Interviewer: What is the target, and where does the binder sit?

Designer: It is a bacterial protein of the formylglycine-generating enzyme family, possibly a single domain. The site is mostly strands and loops, mixing aromatic side chains with arginines and acidic residues. All structures and outcomes here are computed, not measured.

Interviewer: The target sequence is: MLVEVPAGVIFLRDDRLGRRWHVNLPAFRLARYPVTVNDVPLTGISWHDAVALCNQMSVDAGLPVAYEISGSAVSCDWTSPGYRLPTEAEWQWACTAGTPAYRYGELDEIAWYAENSGGHAHPVGEKAANAWGLHDMLGNVWEWCWDLYDPDTYGPYRIFRGGGFDDPERSVGSTVRRRSHPTFAIEDLGFRVAQSVTA

The starting 75-residue minibinder is: KISIKEVVKAMGSLLKKMPEFLFDLKLIQKKIEDDDGADISDDDIDQFKLHLRKFVEDHPDEAAPYKDLIDRFLN

Modelled complex:
């Protein structure tokens, strides 16, 4: 089930590189939860796997696919109503429900992380939602985003966000940015789906 | 205590064979060359540790010669 996310302006930063910028976002839709198997986030999947799964979900729903895949090259049709990864800007805007806050509530109430998870992922939706009804935006599992992290320095590395169940408090915040090769997969990294909204 | 510099010195050639280490190692090695690692952040270290834990899980035989070093770095 996806929620409507309103249009807005999000300010992004990369404190490590001293960069700040803004993105004007149209309205879009975002899933309430990460993609799951038996109510627990699907993980151990690469960025490429997530992209392919988005297209498969589109096909299963009778929607045009958002991604064109040719070997390792992937392009996005942003006008498609098909399922896709959120952009980093979309993810961050949604995470704190349009506010500049680091978190959308008290950490133990909103997130599964190293100090409360018992060392594993949990069923989605057990922690409090943000103001827009999105759950597990922080903690539980890291989530792949569409964007390249820094192609000039990090080549093909893609962004993931949100923090996971084995991360310390300092890593569980709306502005924390991580990256890895698009073939990387680990037990605490999954994704949630977005849709572009067209008239 | 074991620093990221010691791990990179010992394991760099092995780790750079893995795609998830290639670009991170290149940049970390440059920071070590430029200013003895002064610009390596806690976030860079946490990111490196995430990749290293996965490497140990996936390649236990290749990681085995470095087990003491890895355990001391991760802990």
């Amino acid at each position: 089930m996806l929620v409507e996310v309103p249009a807005g302006v999000i300010f992004l930063r990369d404190d490590r590189l001293g960069r700040r910028w803004h993105v004007n976002l149209p309205a879009f839709r975002l899933a309430r939860y990460p993609v799951t198997v038996n109510d627990v986030p699907l993980t151990g999947i690469s960025w490429h796997d997530a992209v392919a799964l988005c297209n498969q979900m589109s096909v299963d729903a009778g929607l045009p696919v958002a991604y064109e895949i040719s070997g390792s090259a992937v392009s996005c049709d942003w006008t498609s109503p098909g399922y896709r990864l959120p952009t980093e800007a979309e993810w961050q805007w949604a995470c704190t429900a349009g506010t500049p806050a680091y978190r959308y509530g008290e950490l133990d109430e909103i997130a599964w992380y190293a100090e409360n998870s018992g060392g594993h992922a949990h069923p989605v939706g057990e922690k409090a939602a943000n103001a827009w009804g999105l759950h597990d935006m922080l903690g539980n599992v890291w989530e792949w985003c569409w964007d390249l992290y820094d192609p000039d320095t990090y080549g093909p590395y893609r962004i993931f966000r949100g923090g996971g169940f084995d991360d310390p408090e300092r890593s569980v915040g709306s502005t924390v940015r991580r990256r890895s090769h698009p073939t990387f997969a680990i037990e605490d990294l999954g994704f949630r789906v977005a849709q572009s909204v067209t008239a | 205590k074991i620093s990221i510099k010691e791990v990179v010195k010992a394991m760099g050639s092995l780790l750079k064979k893995m795609p998830e280490f290639l670009f991170d190692l290149k940049l970390i090695q440059k920071k070590i060359e430029d200013d003895d690692g002064a610009d390596i952040s806690d976030d860079d270290i946490d990111q490196f540790k995430l990749h290293l834990r996965k490497f140990v899980e996936d390649h236990p035989d290749e990681a085995a010669p470095y087990k003491d070093l890895i355990d001391r770095f991760l802990n």

How do they meet?

Designer: Binder helix 2 lies against the target's Thr153 to Tyr157, while helix 3 meets its Arg178, Arg179, Phe160, Phe184 and Ile186. Each mutant is compared with the reference, the best design so far.

Interviewer: What does D46V do?

Designer: Predicted affinity hardly changes. On helix 3, binder Asp46 forms salt bridges with target Arg170 and Arg178, which valine only grazes. Those bridges seem dispensable, and the start remains the reference.

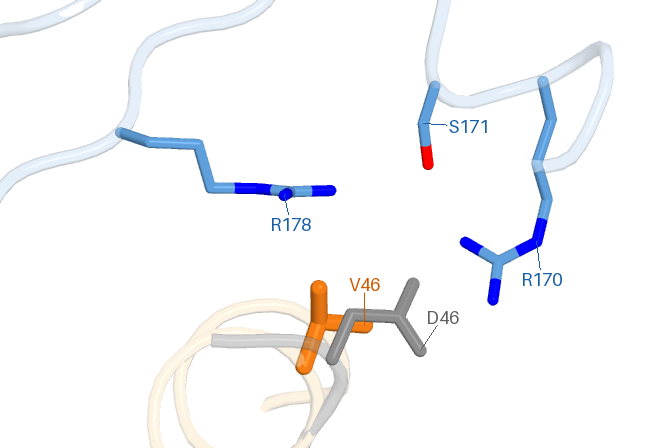
D46V beside target Arg170 and Arg178, with the old side chain gray, the new one orange and target residues blue. In every panel, a dashed line is a polar contact in that particular model; the discussion ignores those that don't recur across predictions.

Interviewer: And F23L, on helix 2?

Designer: It scores level with the reference. Binder Phe23 covers target Tyr154 through Tyr157. Leucine gives up Gly155, Pro156 and a backbone hydrogen bond but still touches both tyrosines, so a smaller hydrophobic group appears sufficient.

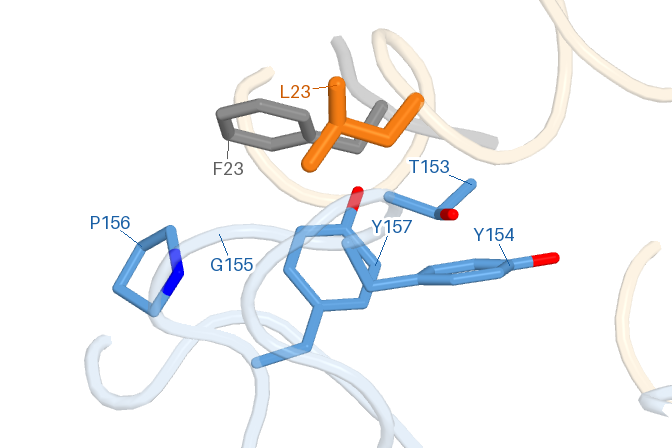
F23L with target Thr153 through Tyr157.

Interviewer: What about D46E?

Designer: It is expected to make little difference. The longer acid rests against target Arg170 and keeps that salt bridge, while losing the one to Arg178.

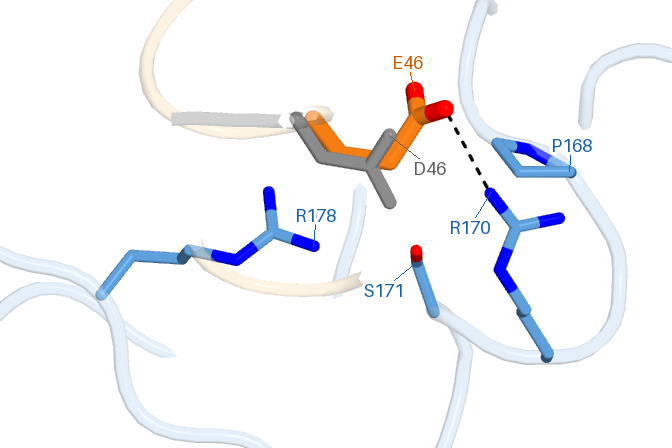
D46E near target Arg170 and Arg178.

Interviewer: How does H51Q fare?

Designer: Predicted affinity decreases. Binder His51, on helix 3, hydrogen bonds to target Ser180 and lies against Phe184. Glutamine can hydrogen bond but lacks a ring, which may matter, though this mutant cannot be placed reliably on the target.

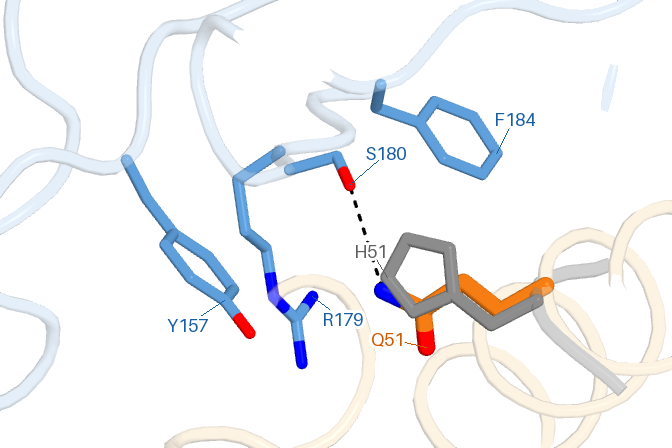
H51Q with target Ser180 and Phe184.

Interviewer: What happens with E20D/Q47Y?

Designer: The pair scores below the reference. Binder Glu20, on helix 2, touches target Phe184, and Gln47, on helix 3, hydrogen bonds to the backbone of target Arg179. One side chain shortens and the other gains a bulky ring, but the modelled complex is uncertain and neither can be blamed alone.

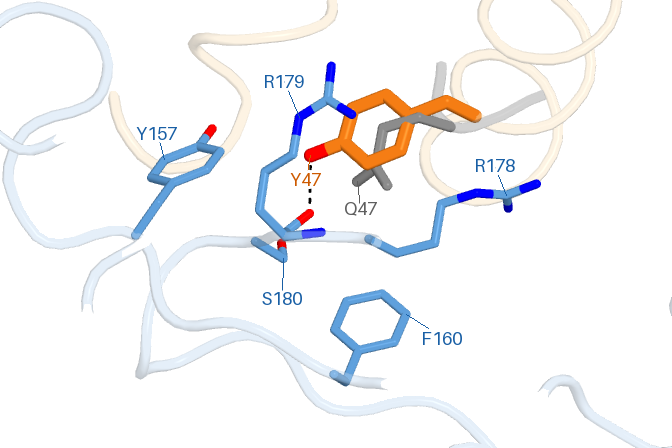
Q47Y near target Arg178 and Arg179.

Interviewer: And D46N?

Designer: That is expected to hurt. The neutral amide only brushes target Arg170, Ser171 and Arg178, and binder Phe23 loses its backbone hydrogen bond to target Tyr157. Valine has similar losses at no cost, so the contacts don't explain this drop.

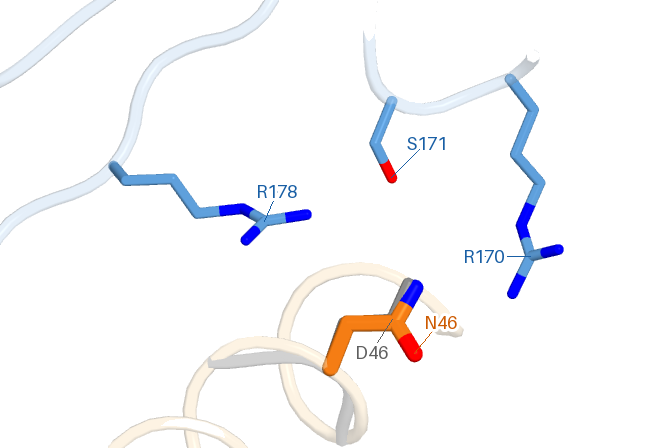
D46N alongside target Arg170, Ser171 and Arg178.

Interviewer: What does F21Y/L22M do?

Designer: Predicted affinity holds steady. Both helix 2 positions only skim target Tyr157, before and after. Binder Phe23 loses some contacts, while Leu27 gains one with target Arg16. Neither mutation is kept.

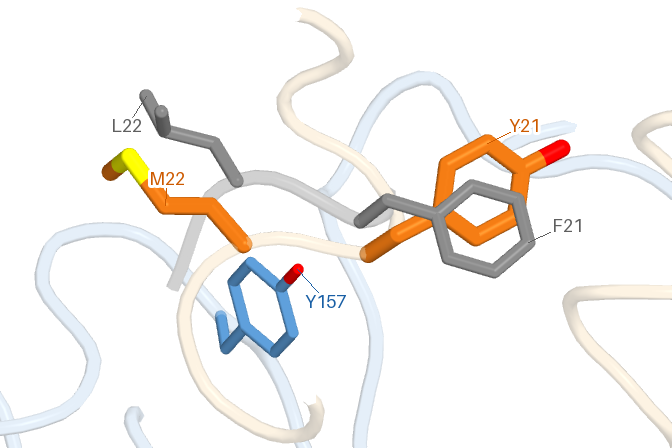
F21Y/L22M with target Tyr157.

Interviewer: How about D44E?

Designer: Predicted affinity increases, and this mutant becomes the reference. Binder Asp44, on helix 3, pairs with target Arg16 and Arg179. Glutamate bridges only to Arg16 but also packs against it, and binder Lys31 no longer sits close to that positive charge. The extra reach and reduced repulsion may both contribute.

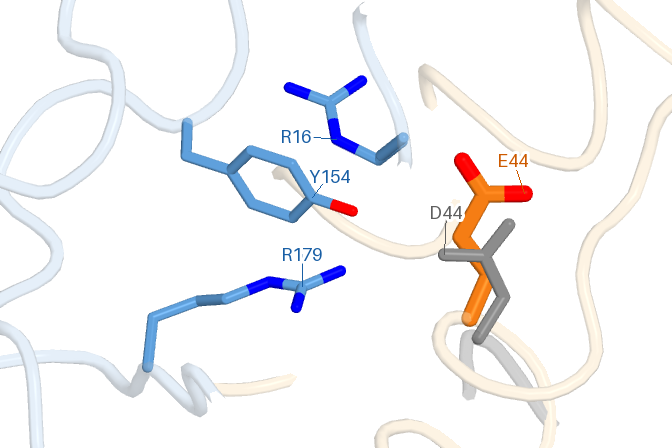
D44E near target Arg16 and Arg179.

Interviewer: What comes of D46Y/K54A?

Designer: It scores about even with the new reference and is not carried forward. Binder Tyr46 trades salt bridges for a hydrogen bond to target Asp167 and packing against Arg178. Farther along helix 3, Ala54 still touches target Phe184 and Ile186 but loses lysine's hydrogen bond to the Ala185 backbone. Binder Glu44 also leaves target Arg16, so gains and losses may cancel.

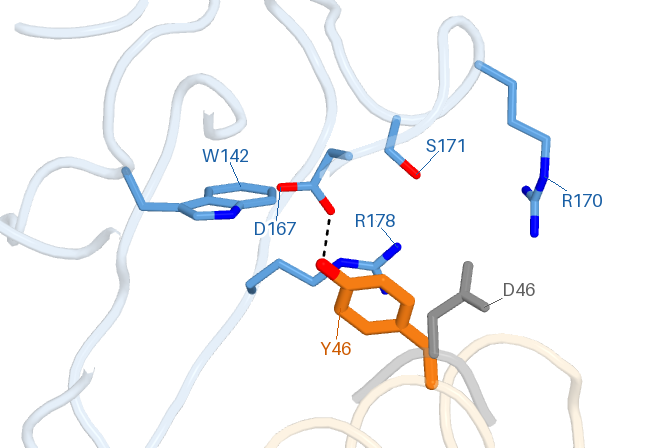
D46Y with target Asp167, Arg170 and Arg178.

Interviewer: And F23H?

Designer: This mutant scores below the reference. Histidine keeps most of the packing and hydrogen bonds to the backbone of target Thr153, while binder Arg53 gains salt bridges to target Asp166 and Asp188. Despite those additions, a polar ring probably suits the target's tyrosine and proline surface less well.

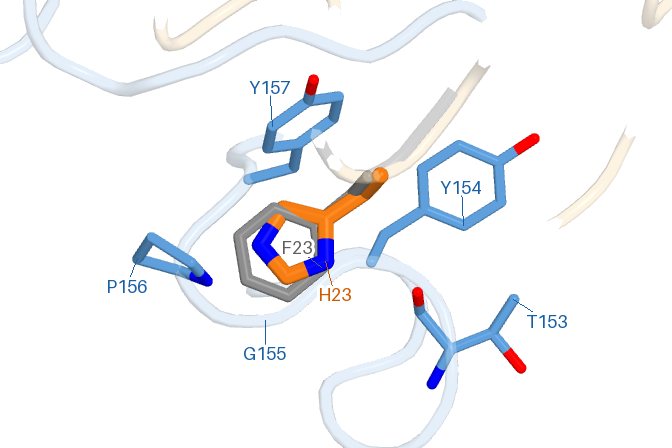
F23H against target Thr153, Tyr154, Pro156 and Tyr157.

Interviewer: What about F21Y on its own?

Designer: Predicted affinity decreases sharply. Binder Phe21 is scarcely in contact, whereas Tyr21 reaches target Phe184 and makes a backbone hydrogen bond to Tyr157. Binder Glu20 loses target Phe184 and binder Pro19 loses target His181, suggesting that helix 2 is disturbed. The earlier neutral mutant also had Met22 and Asp44, so the cost may depend on context.

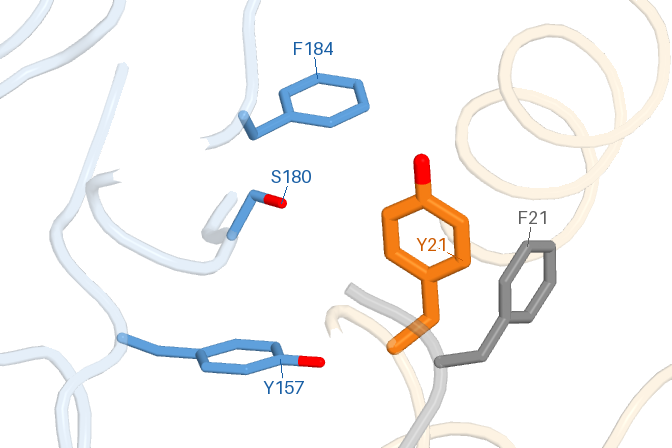
F21Y near target Tyr157 and Phe184.

Interviewer: How does E20M do?

Designer: It is expected to hurt. Methionine removes a charge but keeps both the backbone hydrogen bond to target Tyr157 and the contact with Phe184, so the contacts offer no explanation.

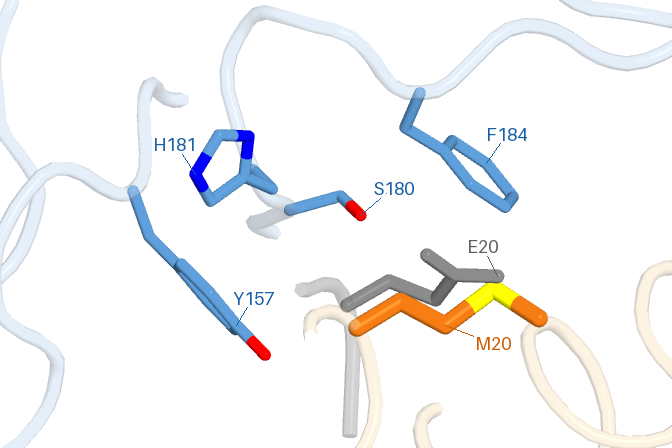
E20M with target Tyr157, His181 and Phe184.

Interviewer: And H51I?

Designer: It scores far below the reference, with no trustworthy model of the complex. Isoleucine's side chain cannot supply histidine's hydrogen bond to target Ser180. Taken with glutamine, this suggests the position needs both a polar group and a flat ring.

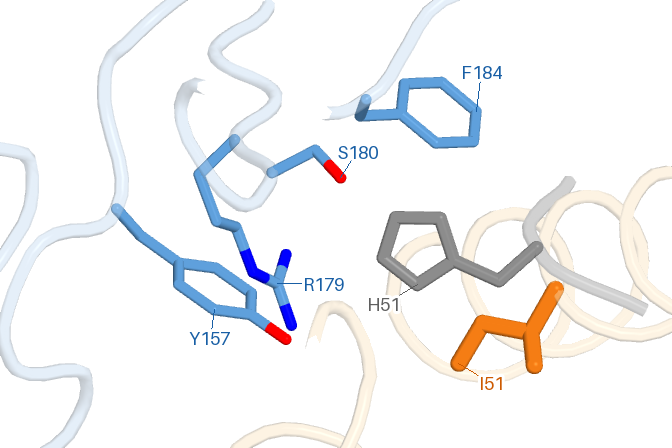
H51I beside target Ser180 and Phe184.

Interviewer: What does L27V/L50F do?

Designer: Predicted affinity increases greatly, and both mutations join D44E in the reference. On helix 2, Val27 touches target Tyr154 as leucine did. On helix 3, Leu50 meets target Phe160 and Phe184, whereas Phe50 also reaches Trp142, Ile186 and Asp188. The larger ring plausibly fills this aromatic patch better, although neither mutation is made alone. Helix 2 also gains backbone hydrogen bonds to target Tyr157, while binder Glu44 lets go of target Arg16.

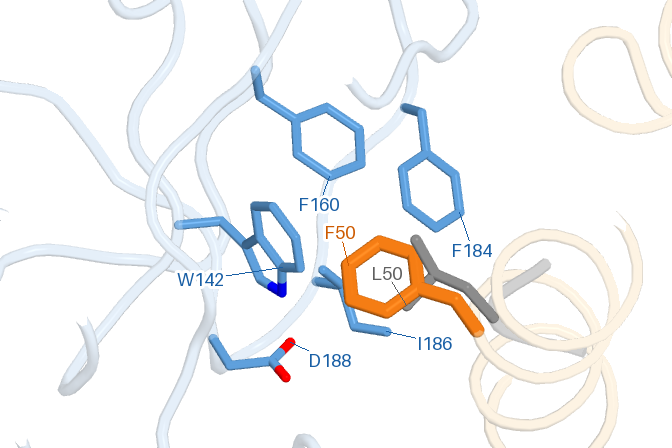
L50F among target Trp142, Phe160, Phe184 and Ile186.

Interviewer: What about P19Y/F50N?

Designer: Together they are expected to hurt badly. On helix 2, Tyr19 preserves proline's contacts with target Tyr157 and His181. The small, polar Asn50 leaves the aromatic patch and only grazes target Asp167 and Arg178. That lost packing is the likelier cause, but Tyr19 may contribute.

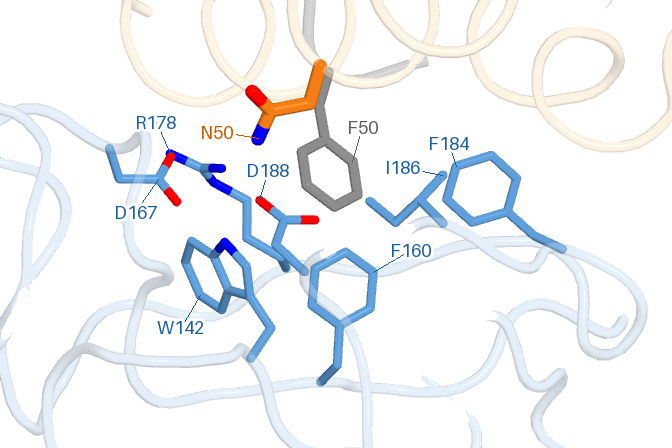
F50N with target Trp142, Phe160, Asp167, Arg178 and Phe184.

Interviewer: How does Q47N fare?

Designer: It scores above the reference and is carried forward. Like glutamine, asparagine lies against target Arg178 and Arg179 and hydrogen bonds to the latter's backbone. The shorter amide may let helix 3 settle differently: binder Asp43 and Glu44 now touch target Arg16, and binder Lys54 pairs with target Asp166. However, binder Asp24 and Asp43 lose salt bridges, so the cause is uncertain.

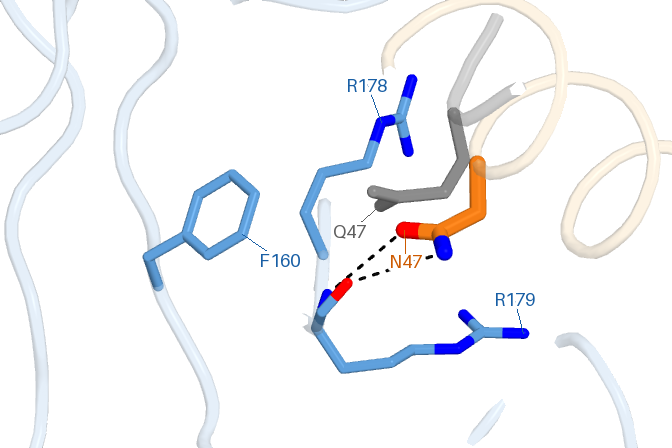
Q47N near target Phe160, Arg178 and Arg179.

Interviewer: And F23I?

Designer: Predicted affinity is essentially unchanged, so Phe23 stays. Isoleucine loses target Gly155 and Pro156 but retains Tyr154 and Tyr157, including the backbone hydrogen bond to Tyr157. As with leucine, nonpolar contact with the tyrosines seems enough.

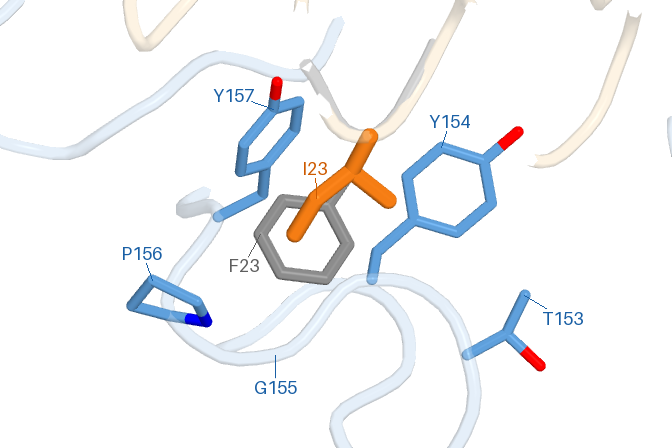
F23I alongside target Thr153 through Tyr157.

Interviewer: Which design is best overall?

Designer: The one carrying L27V/D44E/Q47N/L50F, which scores far above the start and has a confidently predicted interface.

Its sequence is: KISIKEVVKAMGSLLKKMPEFLFDLKVIQKKIEDDDGADISDDEIDNFKFHLRKFVEDHPDEAAPYKDLIDRFLN

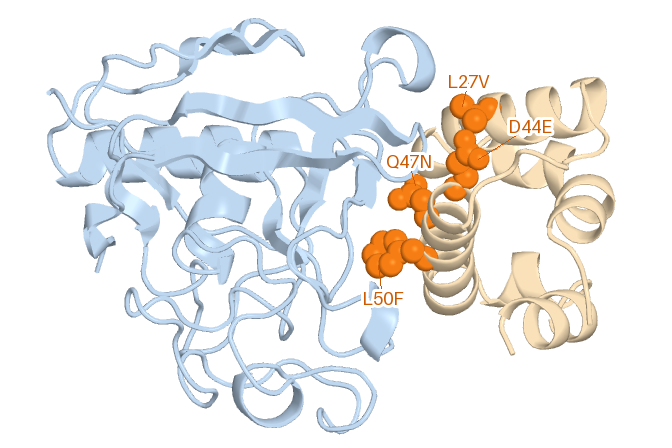
The final complex, with the target pale blue, the binder pale orange and the L27V/D44E/Q47N/L50F side chains as orange spheres.

Interviewer: So what does this target want from a binder?

Designer: On helix 3, the predictions favor phenylalanine at 50 against the target's Trp142, Phe160, Phe184 and Ile186, histidine at 51 for its Ser180, and a short amide at 47 for its Arg179 backbone. They prefer glutamate at 44, near target Arg16, although that salt bridge does not persist. Helix 2 makes backbone hydrogen bonds to target Tyr157 and does best with a hydrophobic residue at 23, aromatic or not, while valine suffices at 27.

The predictions disfavor histidine at 23, glutamine or isoleucine at 51, methionine at 20 and asparagine at the otherwise tolerant 46. Tyrosine at 21 is risky, and so, judging from a double mutant, is a small polar side chain at 50.